Student: The target is a fasciclin domain-containing protein from cf. Phormidesmis sp. LEGE 11477, possibly just one domain of it, and the binder is a 78-residue minibinder.

Target sequence: MPLPSGEFTIAEIASNSATFSTLTTALAAADLVEVLNSEGPFTVFAPTDEAFAALPAAAIETLLQPENKESLIELLTYHLVPGALPFADLRSGDVTTVEGSTIAIDVAEAVTVNSAQVISADVIASNGIIHIIDRIIIPPSDLEDDDL

Starting binder: MTIRRFRRVRRRLARRYFDAMGMSEVRTRAGFLEALFARLEEKYPDDPKLDRLKYRMLRRFIRYAEREYKRIEKARNQ

Backbone model:
Amino acid sequence: MPLPSGEFTIAEIASNSATFSTLTTALAAADLVEVLNSEGPFTVFAPTDEAFAALPAAAIETLLQPENKESLIELLTYHLVPGALPFADLRSGDVTTVEGSTIAIDVAEAVTVNSAQVISADVIASNGIIHIIDRIIIPPSDLEDDDL
Amino acid sequence: MTIRRFRRVRRRLARRYFDAMGMSEVRTRAGFLEALFARLEEKYPDDPKLDRLKYRMLRRFIRYAEREYKRIEKARNQ
């Protein structure tokens, strides 16, 4: 049995896992599955299906509608950080996501990303690392950032 | 935001930052954005919400790339 040693991309691991069925559906709706097969490396803070279930069912259903693709892409790319960050390398502080806003990593008794706890870490993909989180992280309001 | 405009920005940044150490995360993010913007332009060429998204993400990317370059340049001059 091969170790999860980078044989499969992040997208392949997500789509072959029962734990990430909602995430996989969301990635497909956002047209991000093929984009996540990019060379990387990336770090994904991947919410479980249980993390998604903590949201109202109507909220998930709304985000998956075609007219909300902008918001869905923002939400999903907020869970994605460029570069490989093994669990041992996580440090308290801000990290900038692919979406462009920051997430706050807090390394204490638990390791959290914003308020989501990392519950399983260092799932190694061919193009990055997956850390499993117990809640969805929500990008900040992106009001009027018009500077170039 | 067209993929043609994004690629022009990416080439300009690459020329400016080609030899700077520590820009790998910027390059990785740029590659992701290029793939994303190309996909969105192909499938949804006339969607104003997606156009605003691409513009926002590009602006944030440029700002981040410039800040990272300044940080690295300062360290290199020590």

What is the site like?

Tutor: It spans helices, strands and loops, with nonpolar target residues such as Val35, Phe42, Ile73 and Val98 among acidic ones such as Asp31, Glu74 and Glu99. The binder meets it mainly with its third and fourth helices. All structures and binding outcomes here are computed, and none has been measured.

Student: Is changing the binder's arginine 29 to asparagine and arginine 39 to proline likely to harm binding?

Tutor: Yes, the predicted loss is large. Both sit in the third helix. Asn29 keeps the target's Pro82 but trades Val98 for Thr96, and the binder's Thr28 loses the target's Gly40 and Phe42. Pro39 may distort the helix, though neither change is isolated.

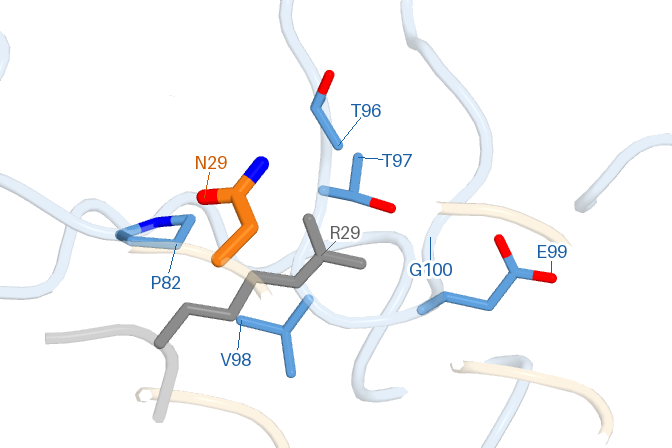
Arginine 29 to asparagine near Pro82 and Val98, with the old side chain gray, the new one orange and target residues blue. Each close-up shows one of several predicted models, with close polar atoms joined by dashes; the text counts only contacts that most of the models share.

Student: Following arginine 29 to histidine, arginine 56 to lysine and tyrosine 64 to phenylalanine, how does the binder compare with the start?

Tutor: It is predicted to bind better and becomes the best design so far. His29 keeps the target's Pro82 and Val98, adding a hydrogen bond to Val98's backbone. In the fourth helix, Lys56 keeps a salt bridge to the target's Glu74 and swaps Glu70 for Asp142, while Phe64 still rests on Thr96. No single change can take the credit.

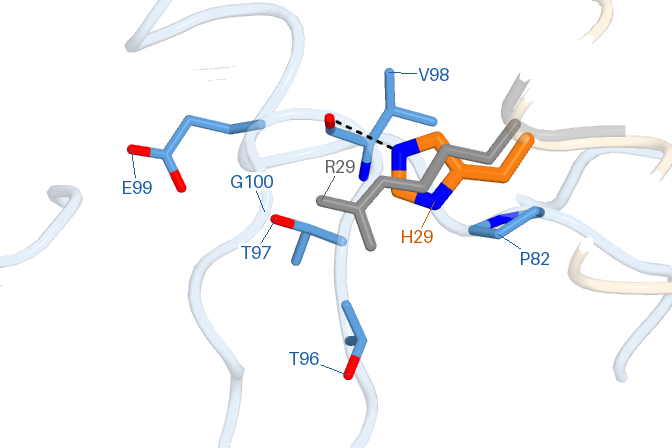
Arginine 29 to histidine, with the target's Pro82 and Val98.

Student: Suppose that design takes glutamate 25 to arginine and leucine 36 to glutamate. What happens?

Tutor: Binding would probably weaken greatly, and no reliable complex emerges. The binder's Glu25 only grazes the target's Pro82 and Gly83, and its Leu36 lightly touches Leu32, Val35 and Ile73. A charge in that oily patch could be costly, but either change may contribute.

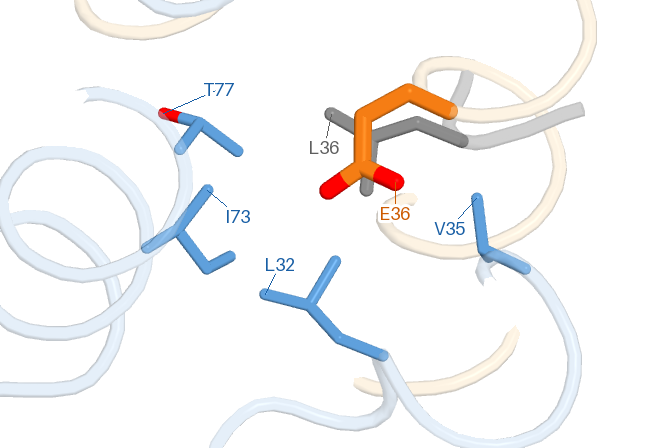
Leucine 36 to glutamate, laid onto the earlier pose near the target's Leu32, Val35 and Ile73.

Student: With leucine 36 to valine alone, does the binder attach better?

Tutor: No, it is predicted to attach far less well, with no dependable placement. The binder's Leu36 makes only light contact, so contacts hardly explain this. Valine is shorter and less suited to helices, which might unsettle the third helix.

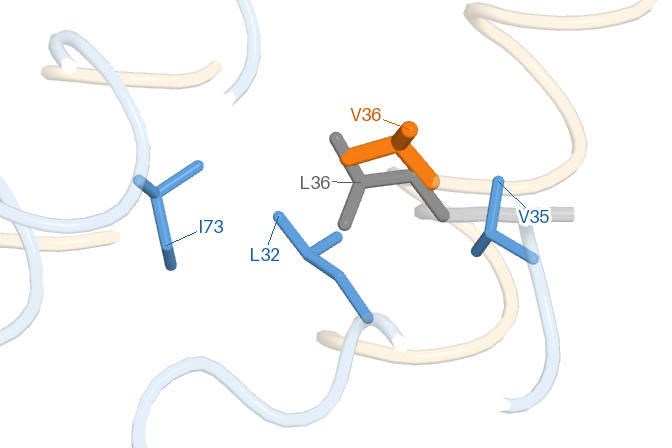
Leucine 36 to valine, beside the target's Leu32, Val35 and Ile73.

Student: Are threonine 28 to tyrosine, leucine 36 to tyrosine and methionine 57 to tryptophan likely to be harmful together?

Tutor: Yes, likely very harmful, leaving the binding position uncertain. Beforehand, the binder's Thr28 fits against the target's Gly40, Phe42 and Pro82, and its Met57 against Thr77 and Val98. The bulky rings may crowd the interface, though the blame cannot be divided.

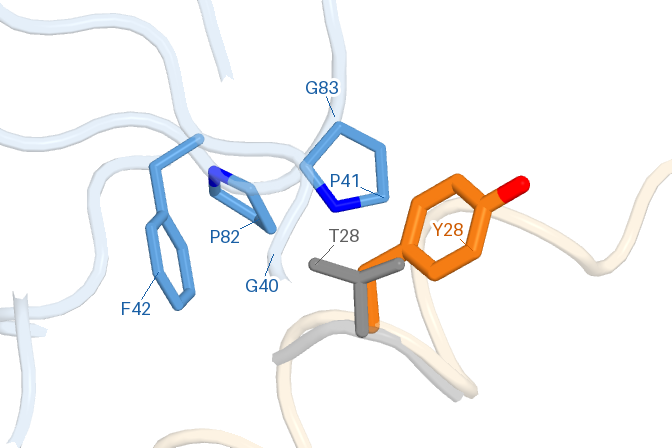
Threonine 28 to tyrosine, with the target's Gly40, Phe42 and Pro82.

Student: After leucine 33 to aspartate and arginine 60 to asparagine, how does binding compare with the best design so far?

Tutor: It is predicted to be far worse, without a convincing bound arrangement. Asparagine cannot make the salt bridges that the binder's Arg60 forms with the target's Glu99 and Asp145. Aspartate also puts a charge where the binder's Leu33 brushes the target's Val98. Either could hurt.

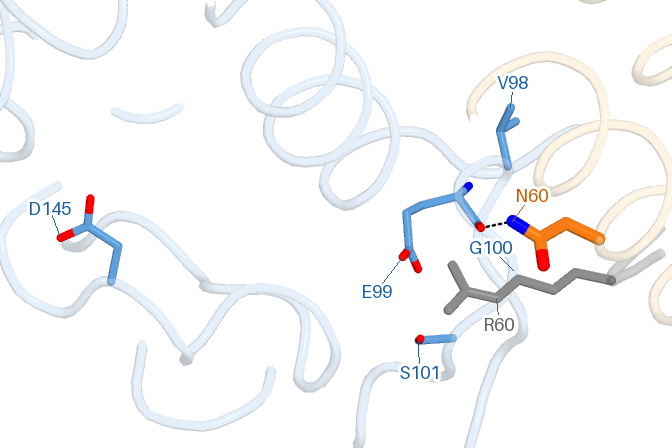
Arginine 60 to asparagine, near the target's Glu99 and Asp145.

Student: Suppose we introduce methionine 57 to isoleucine. What then?

Tutor: Binding would probably weaken. The binder's Met57 lies against the target's Thr77 and Val98, whereas isoleucine only skims Val98 and Glu99. Despite gains elsewhere, the binder's His29 loses its hydrogen bond and its Thr28 loses packing. A short, branched side chain seems to lack the reach.

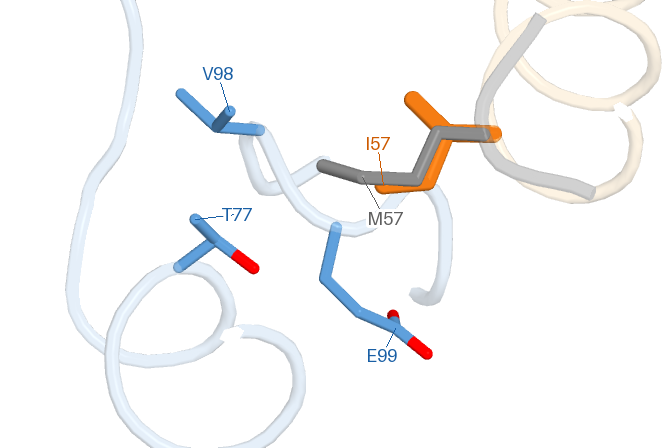
Methionine 57 to isoleucine, with the target's Thr77, Val98 and Glu99.

Student: Does leucine 40 to phenylalanine make it attach better?

Tutor: No, the prediction is about as before, so leucine stays. Both side chains lean from the third helix onto the target's Ile73, suggesting that either nonpolar shape serves.

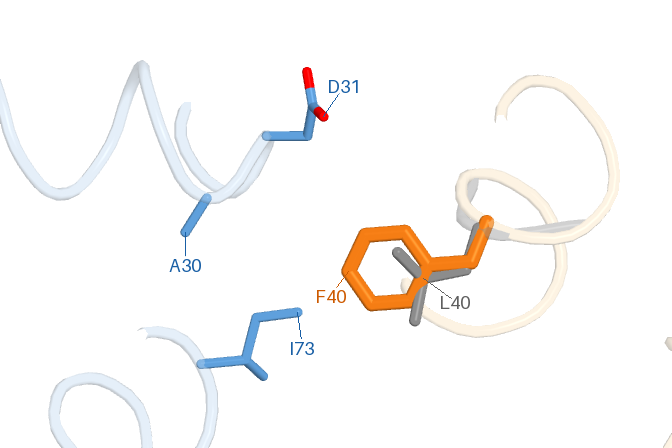
Leucine 40 to phenylalanine, beside the target's Ile73.

Student: Would phenylalanine 32 to arginine with alanine 35 to glutamine harm binding?

Tutor: Yes, the expected harm is severe, and no trustworthy complex appears. The binder's Phe32 nestles among the target's Val35, Leu36, Phe42, Thr77, Leu80 and Val98, a poor home for a charge. That seems the likelier cause, since the binder's Ala35 scarcely meets the target, but the changes come together.

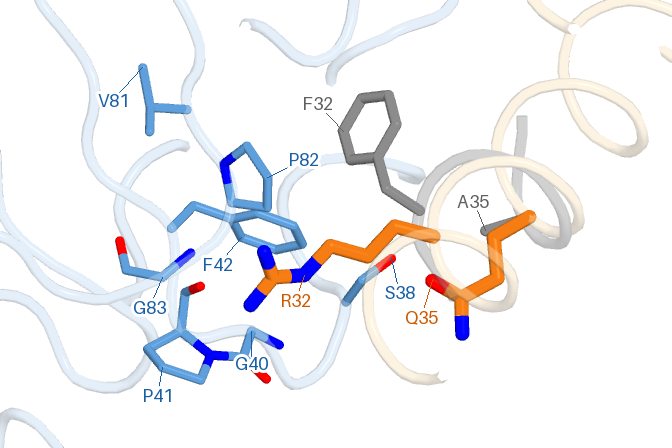
Phenylalanine 32 to arginine and alanine 35 to glutamine, laid onto the earlier pose near the target's Ser38, Phe42 and Pro82.

Student: How does arginine 60 to valine compare with the best design so far?

Tutor: It is predicted to bind far worse. Valine keeps contact with the target's Gly100 but loses the salt bridges to Glu99 and Asp145, and the binder's Lys56 loses the target's Asp142. This acidic area appears to favor a long, positive side chain.

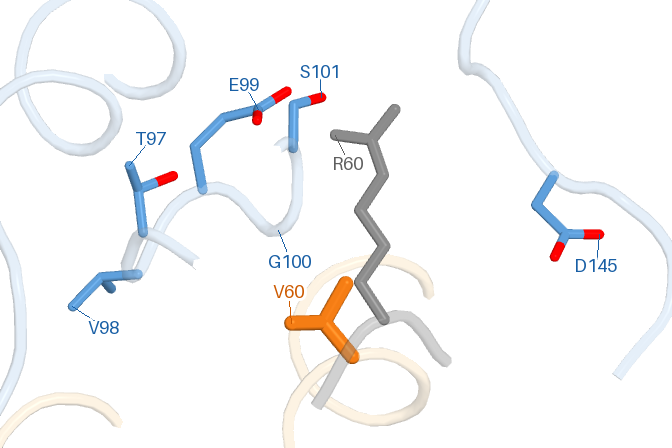
Arginine 60 to valine, with the target's Glu99, Gly100 and Asp145.

Student: Suppose the change is arginine 60 to proline instead?

Tutor: Binding would probably weaken. Again only the target's Gly100 stays in contact, consistent with the lost charge mattering. The binder also shifts, and its Phe64 leaves the target's Thr96. The contacts do not explain why proline, usually disruptive in helices, costs less than valine.

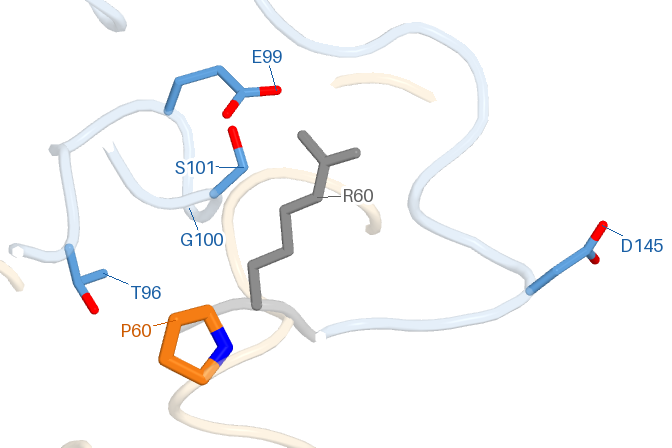
Arginine 60 to proline, near the target's Glu99, Gly100 and Asp145.

Student: With arginine 39 to aspartate and tyrosine 44 to phenylalanine, does it attach better?

Tutor: No, far less well in the prediction. The binder's Arg39 forms a salt bridge with the target's Asp31, whereas aspartate sets a negative charge near Asp31 and Glu34. In the binder's loop, Phe44 still touches the target's Lys69 but lacks the hydroxyl that bonded to Asp31. Both changes plausibly contribute.

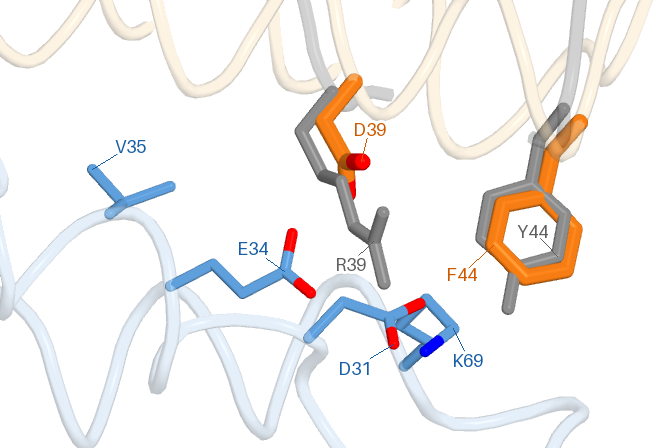
Tyrosine 44 to phenylalanine and arginine 39 to aspartate, with the target's Asp31, Glu34 and Lys69.

Student: Is arginine 39 to histidine on its own likely to be harmful?

Tutor: Yes, likely harmful. Histidine touches the target's Asp31 but forms no salt bridge. Since it is shorter and mostly uncharged, this suggests that arginine's charge and reach matter here.

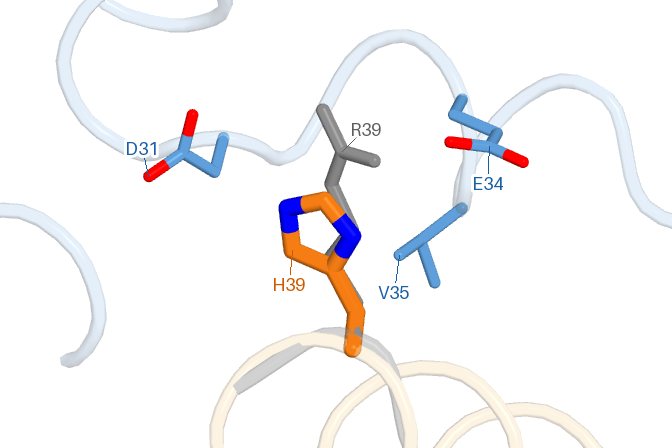
Arginine 39 to histidine, near the target's Asp31 and Glu34.

Student: Following methionine 57 to tyrosine, how does binding compare?

Tutor: It is predicted to be comparable, so methionine stays. Tyrosine gives up the target's Val98 but reaches Ile73, Glu74 and Glu99, and hydrogen bonds to Thr77. Methionine and tyrosine both reach Thr77, unlike isoleucine, so length may count for more than extra contacts.

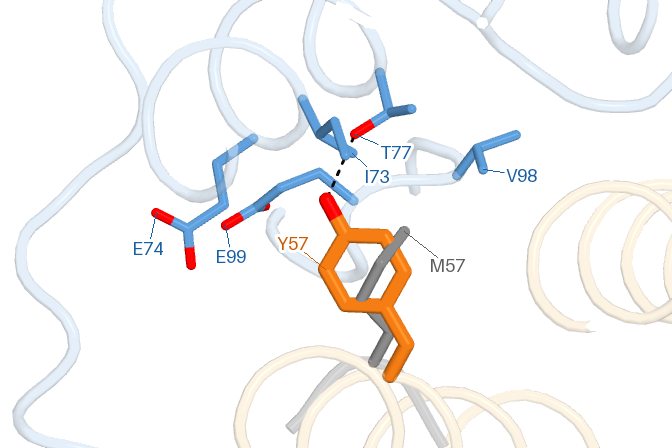
Methionine 57 to tyrosine, among the target's Ile73, Glu74, Thr77 and Glu99.

Student: Suppose we introduce arginine 5 to glutamate. What happens to binding?

Tutor: It would likely improve, and this variant becomes the best design so far. Neither side chain at this position in the binder's first helix has lasting contact with the target. The binder's Arg60 even loses some packing against the target's Glu99, so the contacts do not explain the gain.

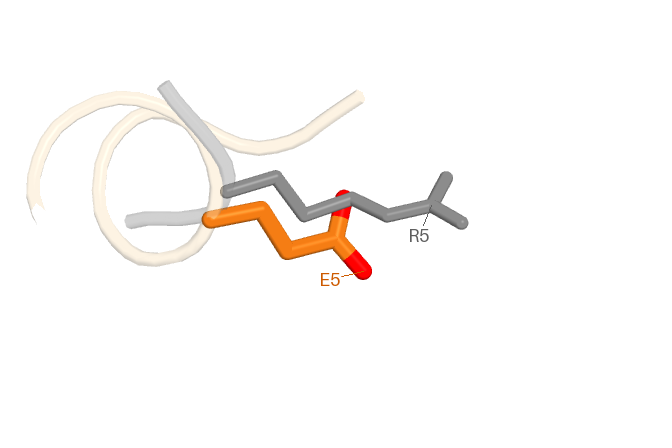
Arginine 5 to glutamate, with no target residue close enough to draw.

Student: Does arginine 39 to tyrosine make that design attach better?

Tutor: No, it is predicted to attach far less well, with no settled position on the target. Here the binder's Arg39 pairs with the target's Asp31 and Glu34. A neutral ring cannot replace those salt bridges, which fits the histidine result.

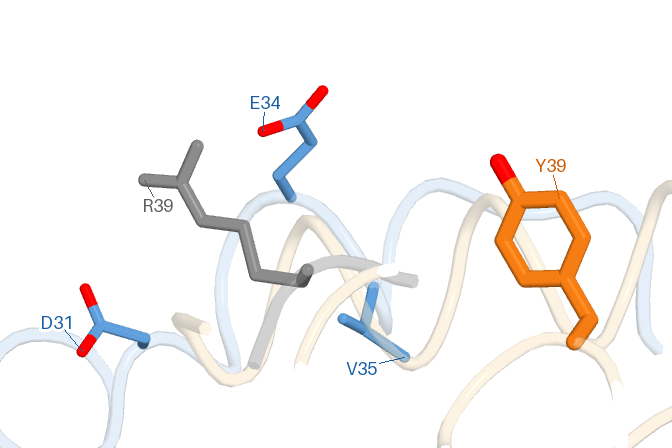
Arginine 39 to tyrosine, laid onto the earlier pose near the target's Asp31 and Glu34.

Student: Are glycine 22 to arginine and lysine 56 to arginine likely to harm binding?

Tutor: No, they are likely beneficial, and both are kept. Arg22, in the second helix, has no regular target contact, just like the glycine. Arg56 retains the salt bridge to the target's Glu74, and the binder's Arg60 now pairs with Glu74 too. That may help, but neither change is isolated.

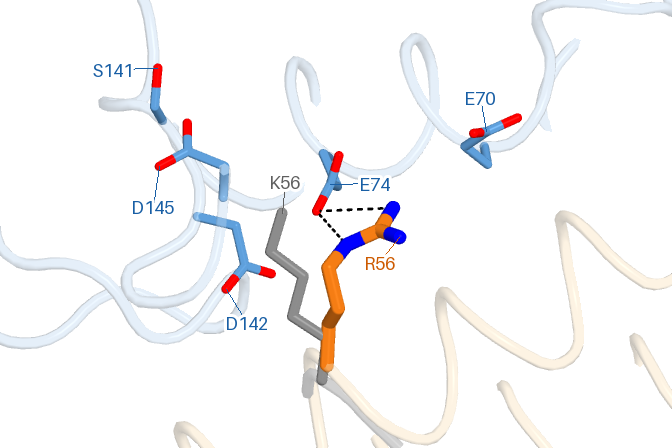
Lysine 56 to arginine, with the target's Glu70, Glu74 and Asp142.

Student: Which design is best overall?

Tutor: That last variant, which has a confidently modelled interface and is predicted to bind far better than the start. It carries Glu5, Arg22, His29 and Phe64, with position 56 back to arginine.

Final binder: MTIREFRRVRRRLARRYFDAMRMSEVRTHAGFLEALFARLEEKYPDDPKLDRLKYRMLRRFIRFAEREYKRIEKARNQ

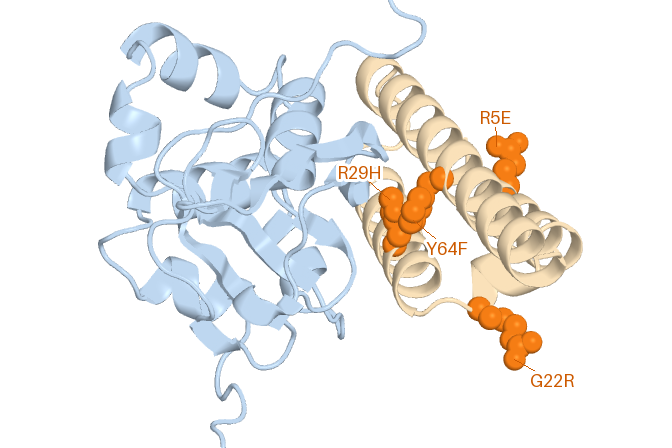
The final complex, with the target pale blue, the binder pale orange and side chains that differ from the start as orange spheres.

Student: So what does this target want from a binder?

Tutor: The predictions favor a nonpolar center bordered by positive charge. The binder's Phe32 fills the patch around the target's Phe42, Leu80 and Val98, with Thr28 and His29 alongside, though these positions change only in combinations. Binder position 36 favors leucine, 40 accepts leucine or phenylalanine, and 57 suits methionine or tyrosine, long enough to reach the target's Thr77.

At the edges, they favor the binder's Arg39 facing the target's Asp31 and Glu34, its Arg60 facing Glu99 and neighboring acids, and arginine or lysine at 56 facing Glu74. They argue against removing the charge at 39 or 60, against short, branched residues at 36 or 57 and, less certainly, against putting charges or several bulky rings into the nonpolar center.